Changing a minibinder against a Camelimonas TfoX-like protein

The target is a TfoX-like protein from Camelimonas, possibly a single domain of it.

Target sequence: MAWDPELERHIRAALDGLPWLGEKRMFGGLAWMVEGNMLCAAIKPGLMARVGKAAEAEMLALPGVGPMGAGARRMGGWVLAGEDAWRDGDVRQRLLSTAMAHVMALPPKQP

Starting binder sequence: MSELKRRAERKIEALEEIARRYGDEEAAEWAEQLKDLGREVIENEGSEASTEKLYTQLAAWFRIFFMAYAAGSAEFSEVLA

Folding the sequences together gives this model.
């Protein structure tokens, strides 16, 4: 259930210096939050990122990036980067930049 | 009703409430798909092992849904089992 600590370090490095960014530690994951909306999470299968429905197809075209889902059930607007993808600095940067742009445009979520 | 089916029923109820309370269109769409999986657990006529396999899938995805859309809430923590 635990995520890879190296993925956590990569995410922290990419998001360093953003004091308004929240973190939540939960069952099987570590999530980063923007005003109550989840940006991304480190989970056992890899990096899940909220890229939004508009960018989803572009993100799925990246090597090692696939849908978040179970069989025919898909979590629209989210993608999952496996180990090869999140270890690739270019892929990781594209995923996180796209997710940040999407989530920053969402209305704040009240707790 | 078996214990797993009772847990699935509670998860269906939580999915509805989380989507209503915190949700947006994405959350509502995903919640509907997970409720369908929960109904598959409840309506399963197969062995206890087959029910357990479906339930395990539901429970795993429920935790991801909760993390994605309800992470700030203590209210649903008992449903995560």
């Amino acid at each position: 259930m635990a995520w890879d600590p190296e993925l956590e370090r990569h995410i922290r490095a990419a998001l360093d210096g953003l004091p308004w960014l929240g973190e939540k530690r939960m069952f099987g994951g570590l999530a980063w939050m923007v005003e109550g909306n989840m940006l991304c999470a480190a989970i056992k299968p890899g990096l899940m990122a909220r890229v939004g429905k508009a960018a989803e197809a572009e993100m799925l075209a990246l090597p090692g990036v696939g849908p978040m889902g179970a069989g025919a059930r898909r979590m629209g607007g989210w993608v999952l980067a496996g180990e090869d993808a999140w270890r690739d600095g270019d892929v990781r940067q594209r995923l996180l930049s796209t997710a940040m742009a999407h989530v920053m445009a969402l209305p704040p979520k009240q707790p | 009703m078996s214990e797993l089916k009772r847990r699935a029923e509670r998860k269906i109820e939580a999915l509805e409430e989380i989507a209503r309370r915190y949700g947006d269109e994405e959350a509502a769409e995903w919640a509907e798909q997970l409720k369908d999986l929960g109904r598959e657990v409840i309506e399963n006529e197969g062995s206890e092992a087959s029910t357990e396999k479906l339930y395990t899938q539901l429970a795993a995805w429920f935790r991801i849904f909760f993390m994605a859309y309800a992470a700030g809430s203590a209210e649903f923590s008992e449903v995560l089992a």

The structures and shifts in binding described here are all computed predictions, not measurements.

In the first trial, with L37W and W61R, the binder is predicted to hold the target less firmly. Binder position 37 lies against target Arg73 as either leucine or tryptophan. On the binder's third helix, however, Trp61 covers target Met68, Gly69 and Ala70, and arginine trades that packing for a hydrogen bond to the Arg73 backbone. Binder Gln33 also loses hold of Arg73. Removing the broad ring is a plausible cause, though the two changes cannot be separated.

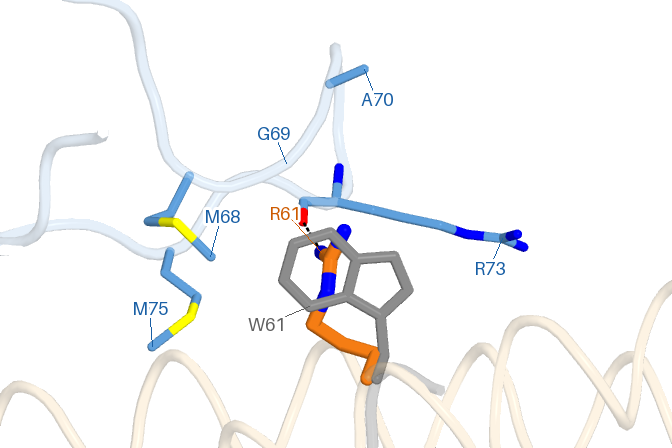
W61R beside target Met68, Gly69, Ala70 and Arg73, with the old side chain gray, the new one orange and target residues blue. These views use one predicted model apiece and draw its polar contacts as dashes; the text counts only contacts that most of the models share.

With E26Y and A71M in place, the target is predicted to be engaged far worse than by the incumbent, still the starting design. Binder Glu26, on the second helix, normally forms a salt bridge with target Arg50, while loop residue Ala71 rests on target Met26. Losing the charge or adding bulk could each do harm, but the modelled complex is too uncertain to say which.

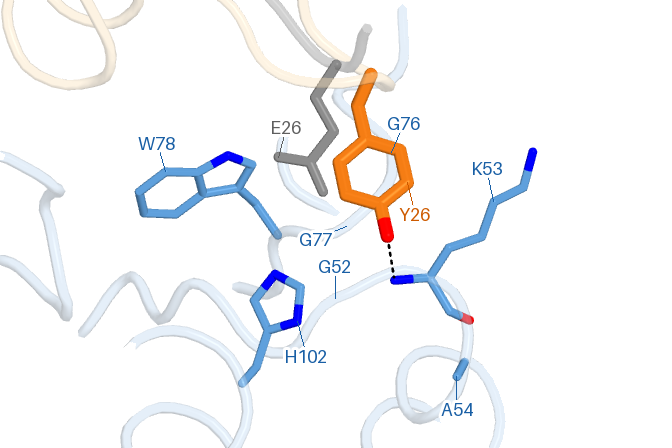
E26Y with target Gly52, Lys53, Gly76 and Trp78.

With Q57E applied, predicted binding is enhanced, and this design becomes the incumbent. Gln57, on the binder's third helix, has no consistent partner, whereas glutamate just reaches target Arg73. The contact is slight, but a negative charge near that arginine probably helps.

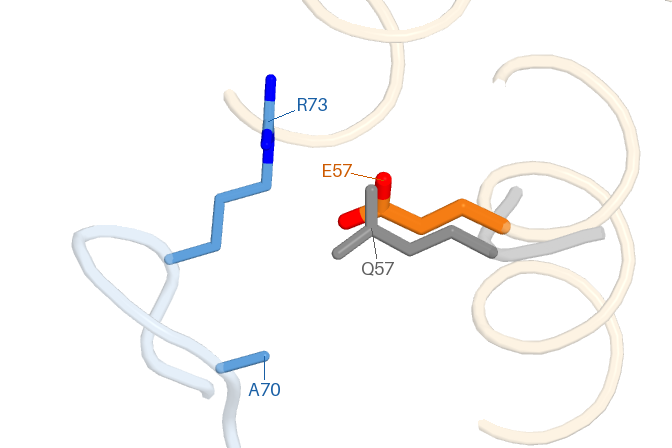
Q57E with target Ala70 and Arg73.

The pair Y69F and A71P is a predicted loss for binding. Binder Tyr69, on the third helix, packs against target Met75 and hydrogen-bonds to Trp78 and, through its backbone, to Lys109. Phenylalanine, lacking the hydroxyl, merely rests on Trp78. Binder Pro71 presses more closely on target Lys24 and Met33 than alanine does, but neither this nor new packing elsewhere seems to make up for the lost interactions.

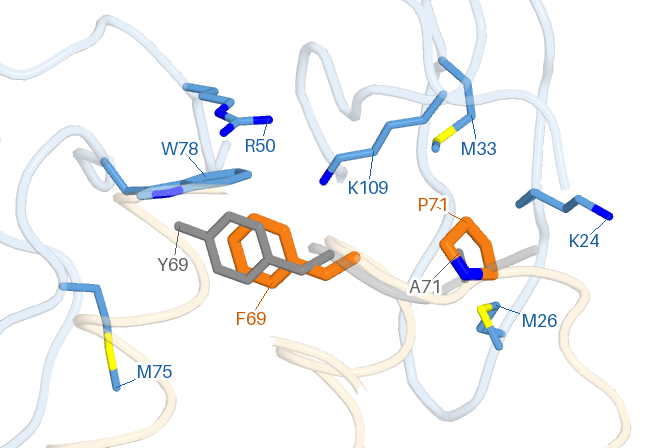
Y69F and A71P with target Lys24, Met33, Met75, Trp78 and Lys109.

If we introduce E26D and G72Y, we see roughly steady binding in the prediction, and the incumbent stays. Aspartate keeps the charge of binder Glu26 but is one carbon shorter, and it loses both the salt bridge to target Arg50 and the hydrogen bond to the Lys53 backbone. Meanwhile, in the binder's loop after the third helix, Tyr72 reaches target Met33, Gly36 and Pro111, where glycine only grazes Lys24. A loss and a gain may be cancelling.

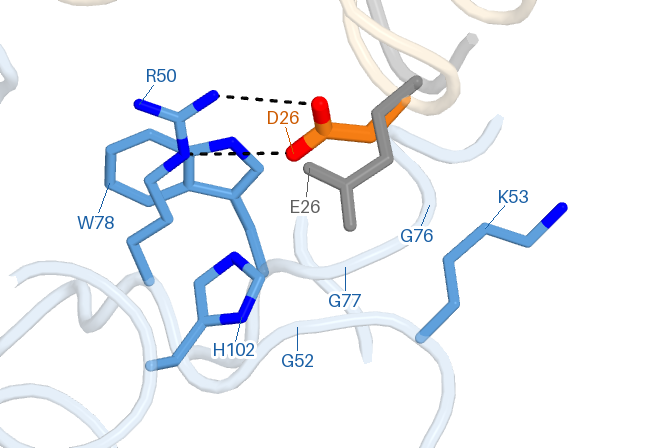
E26D with target Arg50, Lys53, Gly76 and Gly77.

The bottom line on A71P alone is poorer predicted binding. Like alanine, the proline only brushes the target around Lys24 and Met33. Elsewhere, binder Glu26 loses its hydrogen bond to the target's Lys53 backbone and binder Phe66 comes off target Phe27, just as when Y69F accompanied this change. Proline's restricted backbone may shift how the binder sits, and it could account for the earlier loss without blaming Y69F.

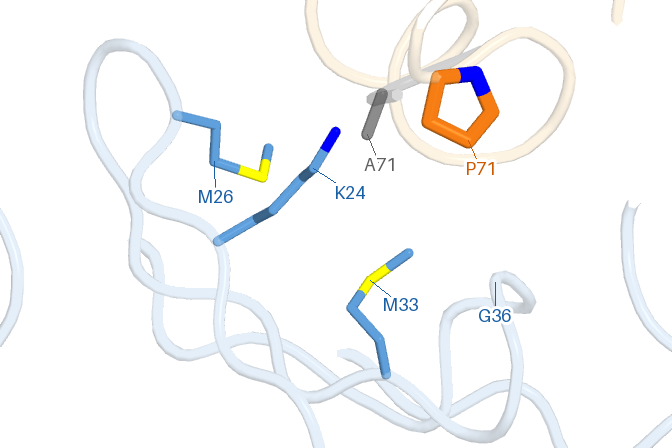
A71P with target Lys24, Met26, Met33 and Gly36.

With G72Y and L80A, the binder is expected to hold the target more firmly, and both changes enter the incumbent. Binder Tyr72 lays its ring against target Lys24, Met33 and Gly36, a surface that glycine has no side chain to cover. Near the binder's C-terminus, Ala80 still contacts target Phe27, as leucine did. Binder Glu26 and Met67 shed some contacts. The tyrosine is the more obvious source of the gain, but neither change is tested alone.

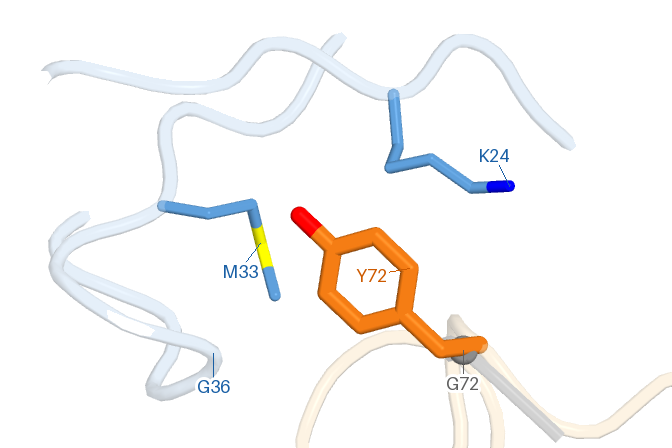
G72Y with target Lys24, Met33 and Gly36.

With Q33I in place, the modelled target is engaged worse than by the incumbent. Gln33, on the binder's second helix, lies along target Arg73 and hydrogen-bonds to the backbone of Arg74. Isoleucine preserves the packing but has no polar group to make that bond, which probably explains the decline.

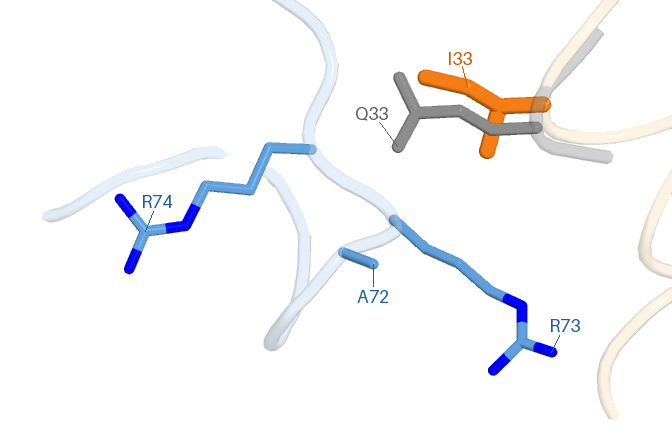
Q33I with target Ala72, Arg73 and Arg74.

With E57N and A68T applied, predicted binding is greatly reduced. Binder Asn57, shorter than glutamate and neutral, no longer touches target Arg73. On the same helix, Ala68 sits against target Trp78, and threonine adds contact with Met38. Although further contacts appear elsewhere, the lost charge could matter more, or the branched threonine could suit this helical position poorly. The trial does not distinguish them.

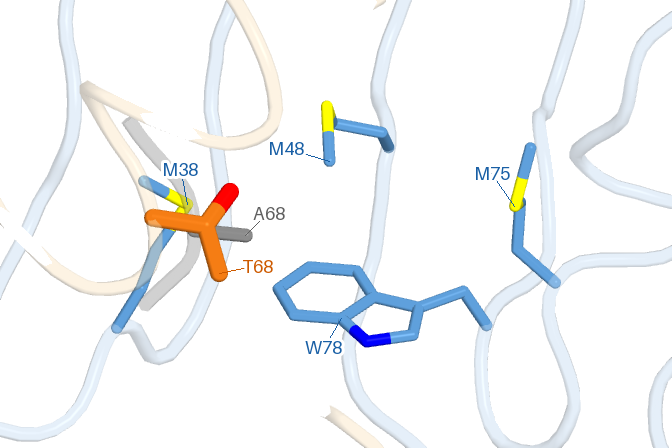
A68T with target Met38, Met48, Met75 and Trp78.

Together, Q33F and R63W are a large predicted loss for binding. Phenylalanine cannot make binder Gln33's hydrogen bond to the target's Arg74 backbone, and tryptophan replaces the flexible Arg63 that leans on target Phe27 from the third helix. No reliable arrangement of the complex emerges, so we cannot tell how either ring sits.

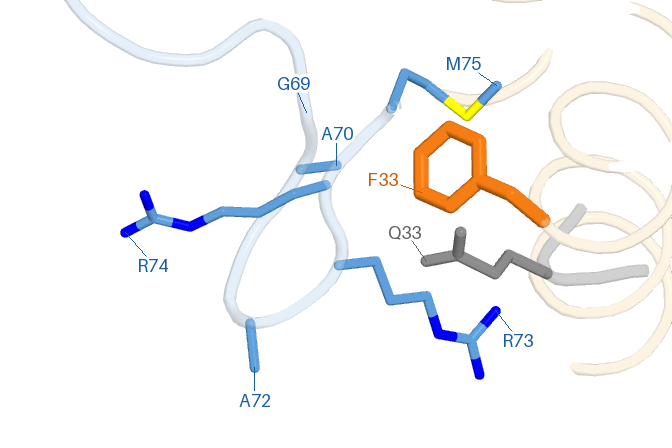
Q33F with target Ala72, Arg73, Arg74 and Met75.

If we introduce Q33F and Y72N, the prediction is much looser binding. Binder Phe33 packs against target Arg73 without the bond to Arg74, while binder Leu37 loses its contact with Arg73 and Glu40 its salt bridge there. The smaller binder Asn72 leaves target Lys24, Met33 and Gly36 and touches Pro111 instead. Two separate patches are disturbed, and both may contribute.

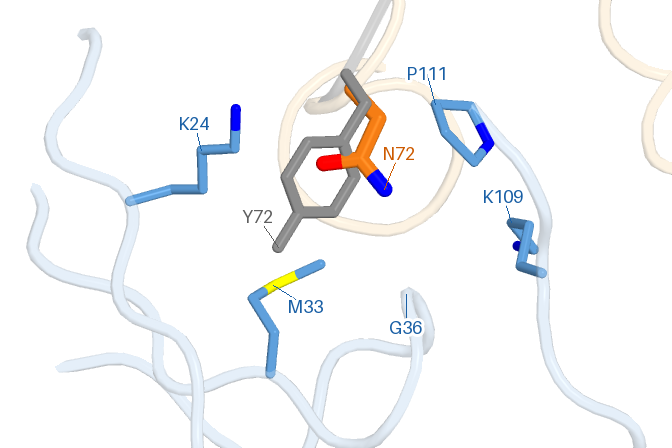
Y72N with target Lys24, Met33, Gly36 and Pro111.

The bottom line on F66Y and S77R is improved predicted binding, so both are carried forward. On the binder's third helix, Tyr66 keeps phenylalanine's packing against target Met26 and Phe27. In the binder's tail, Arg77 skims target Arg25, Met26 and Phe27, where serine grazes only Phe27. These local differences explain little. The clearer gain is on the first helix, where binder Tyr22 now hydrogen-bonds to target Asn37 and Arg50, although a few other contacts lapse. The benefit may therefore come from a small repositioning that cannot be assigned to either change.

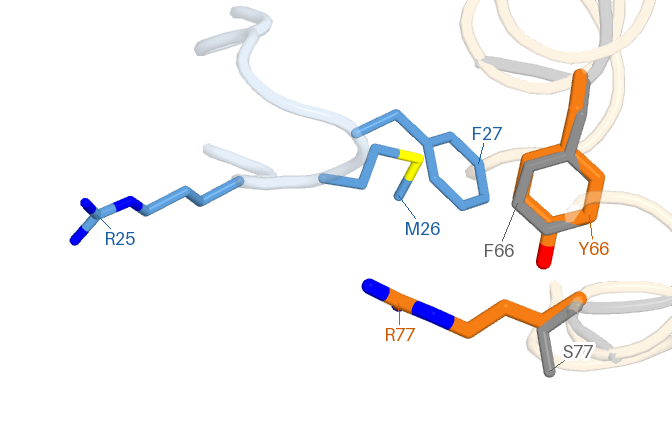
F66Y and S77R with target Arg25, Met26 and Phe27.

With E29Q, the binder is predicted to hold the target far less firmly. Glu29, on the binder's second helix, forms a salt bridge with target Lys53. Glutamine is almost the same shape and still hydrogen-bonds to the lysine, so the missing charge is the likely reason. Binder Trp30 also slips off target Arg73.

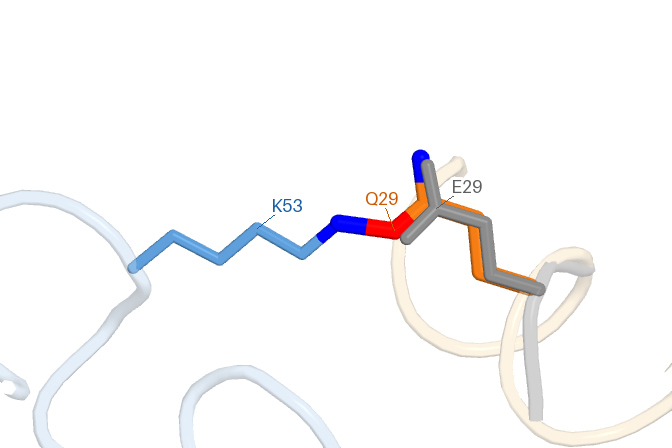
E29Q with target Lys53.

With Q33E and Y72W in place, the target is engaged far worse in the model than by the incumbent. Binder Glu33 scarcely touches target Ala72 and Arg73 and loses the bond to the Arg74 backbone, perhaps because a carboxylate cannot donate a hydrogen bond as an amide can. Binder Trp72 covers the same target residues that tyrosine now does, Gly36 and Lys109 through Pro111, so its extra size adds no partners. Binder Tyr22 also lets go of target Asn37 and Arg50.

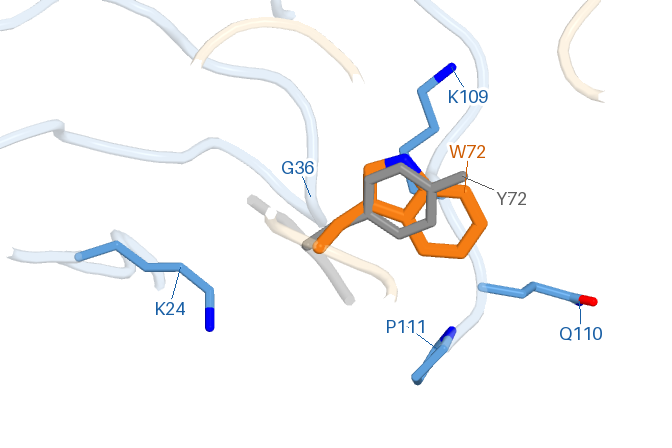
Y72W with target Gly36, Lys109, Gln110 and Pro111.

With E29Q and E40Q applied, computed binding is sharply reduced. The binder's second helix gives up two salt bridges: Gln29 keeps only a hydrogen bond to target Lys53, and Gln40 hardly reaches target Arg73. Since E29Q is already very costly alone, the separate price of E40Q remains unknown.

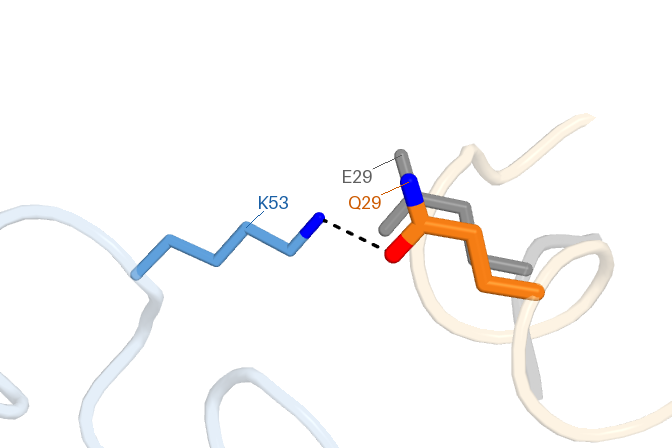
E29Q with target Lys53.

M67F is a large predicted loss for binding. Met67, on the binder's third helix, rests on target Met26, and phenylalanine extends that contact to Gly29, Leu30, Ala31, Met38 and Ala41. This looks like fuller packing, yet binder Tyr22 loses its hold on target Asn37 and Arg50. The rigid ring may force the binder into a different seating that the flexible methionine avoids.

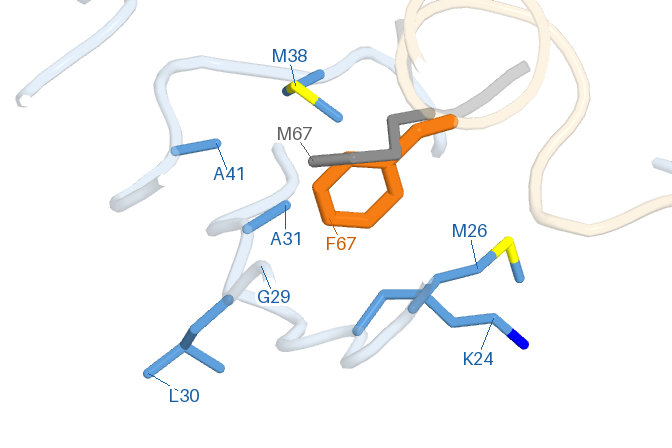
M67F with target Met26, Gly29, Leu30, Ala31, Met38 and Ala41.

The best design is thus the one from the twelfth trial, carrying Q57E, F66Y, G72Y, S77R and L80A. It is predicted to bind far better than the starting design, with a confidently modelled interface in which binder Glu57 now forms a salt bridge with target Arg73.

Final binder sequence: MSELKRRAERKIEALEEIARRYGDEEAAEWAEQLKDLGREVIENEGSEASTEKLYTELAAWFRIFYMAYAAYSAEFREVAA

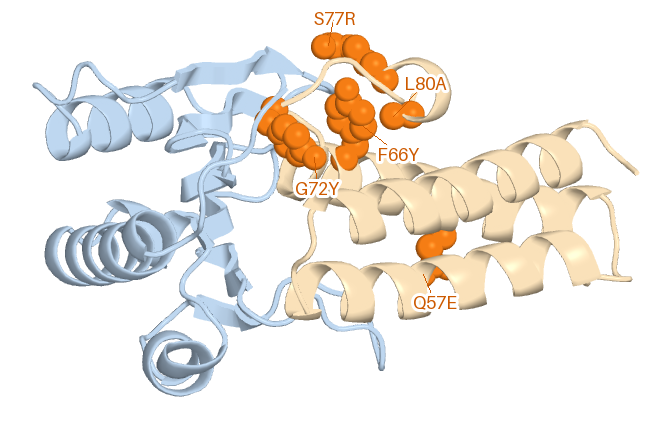
The whole final complex, with the target pale blue, the binder pale orange and side chains that differ from the start as orange spheres.

The predictions favor a binder that meets this target's basic residues with acids: Asp24 and Glu26 for target Arg50, Glu29 for Lys53, and Glu40 and Glu57 for Arg73. Single changes support the charges at binder positions 29 and 57 most directly. Position 33 favors glutamine, whose amide bonds to the target's Arg74 backbone; every design with isoleucine, phenylalanine or glutamate there fares worse.

They also favor nonpolar and aromatic cover for the target's methionine-rich surface. Binder Trp30, Ile64 and Tyr69 gather around target Met75, binder Trp61 covers Met68, and binder Tyr66 and Met67 meet Met26, with small Ala68 against target Trp78. Binder Tyr22 hydrogen-bonds to target Asn37 and Arg50, and binder Tyr72 packs against the target's C-terminal end, though the contributions of these two are not isolated. On these predictions, avoid neutralizing Glu29, putting proline at binder position 71, or replacing Met67 with phenylalanine, whose extra local packing comes with lost hydrogen bonds elsewhere.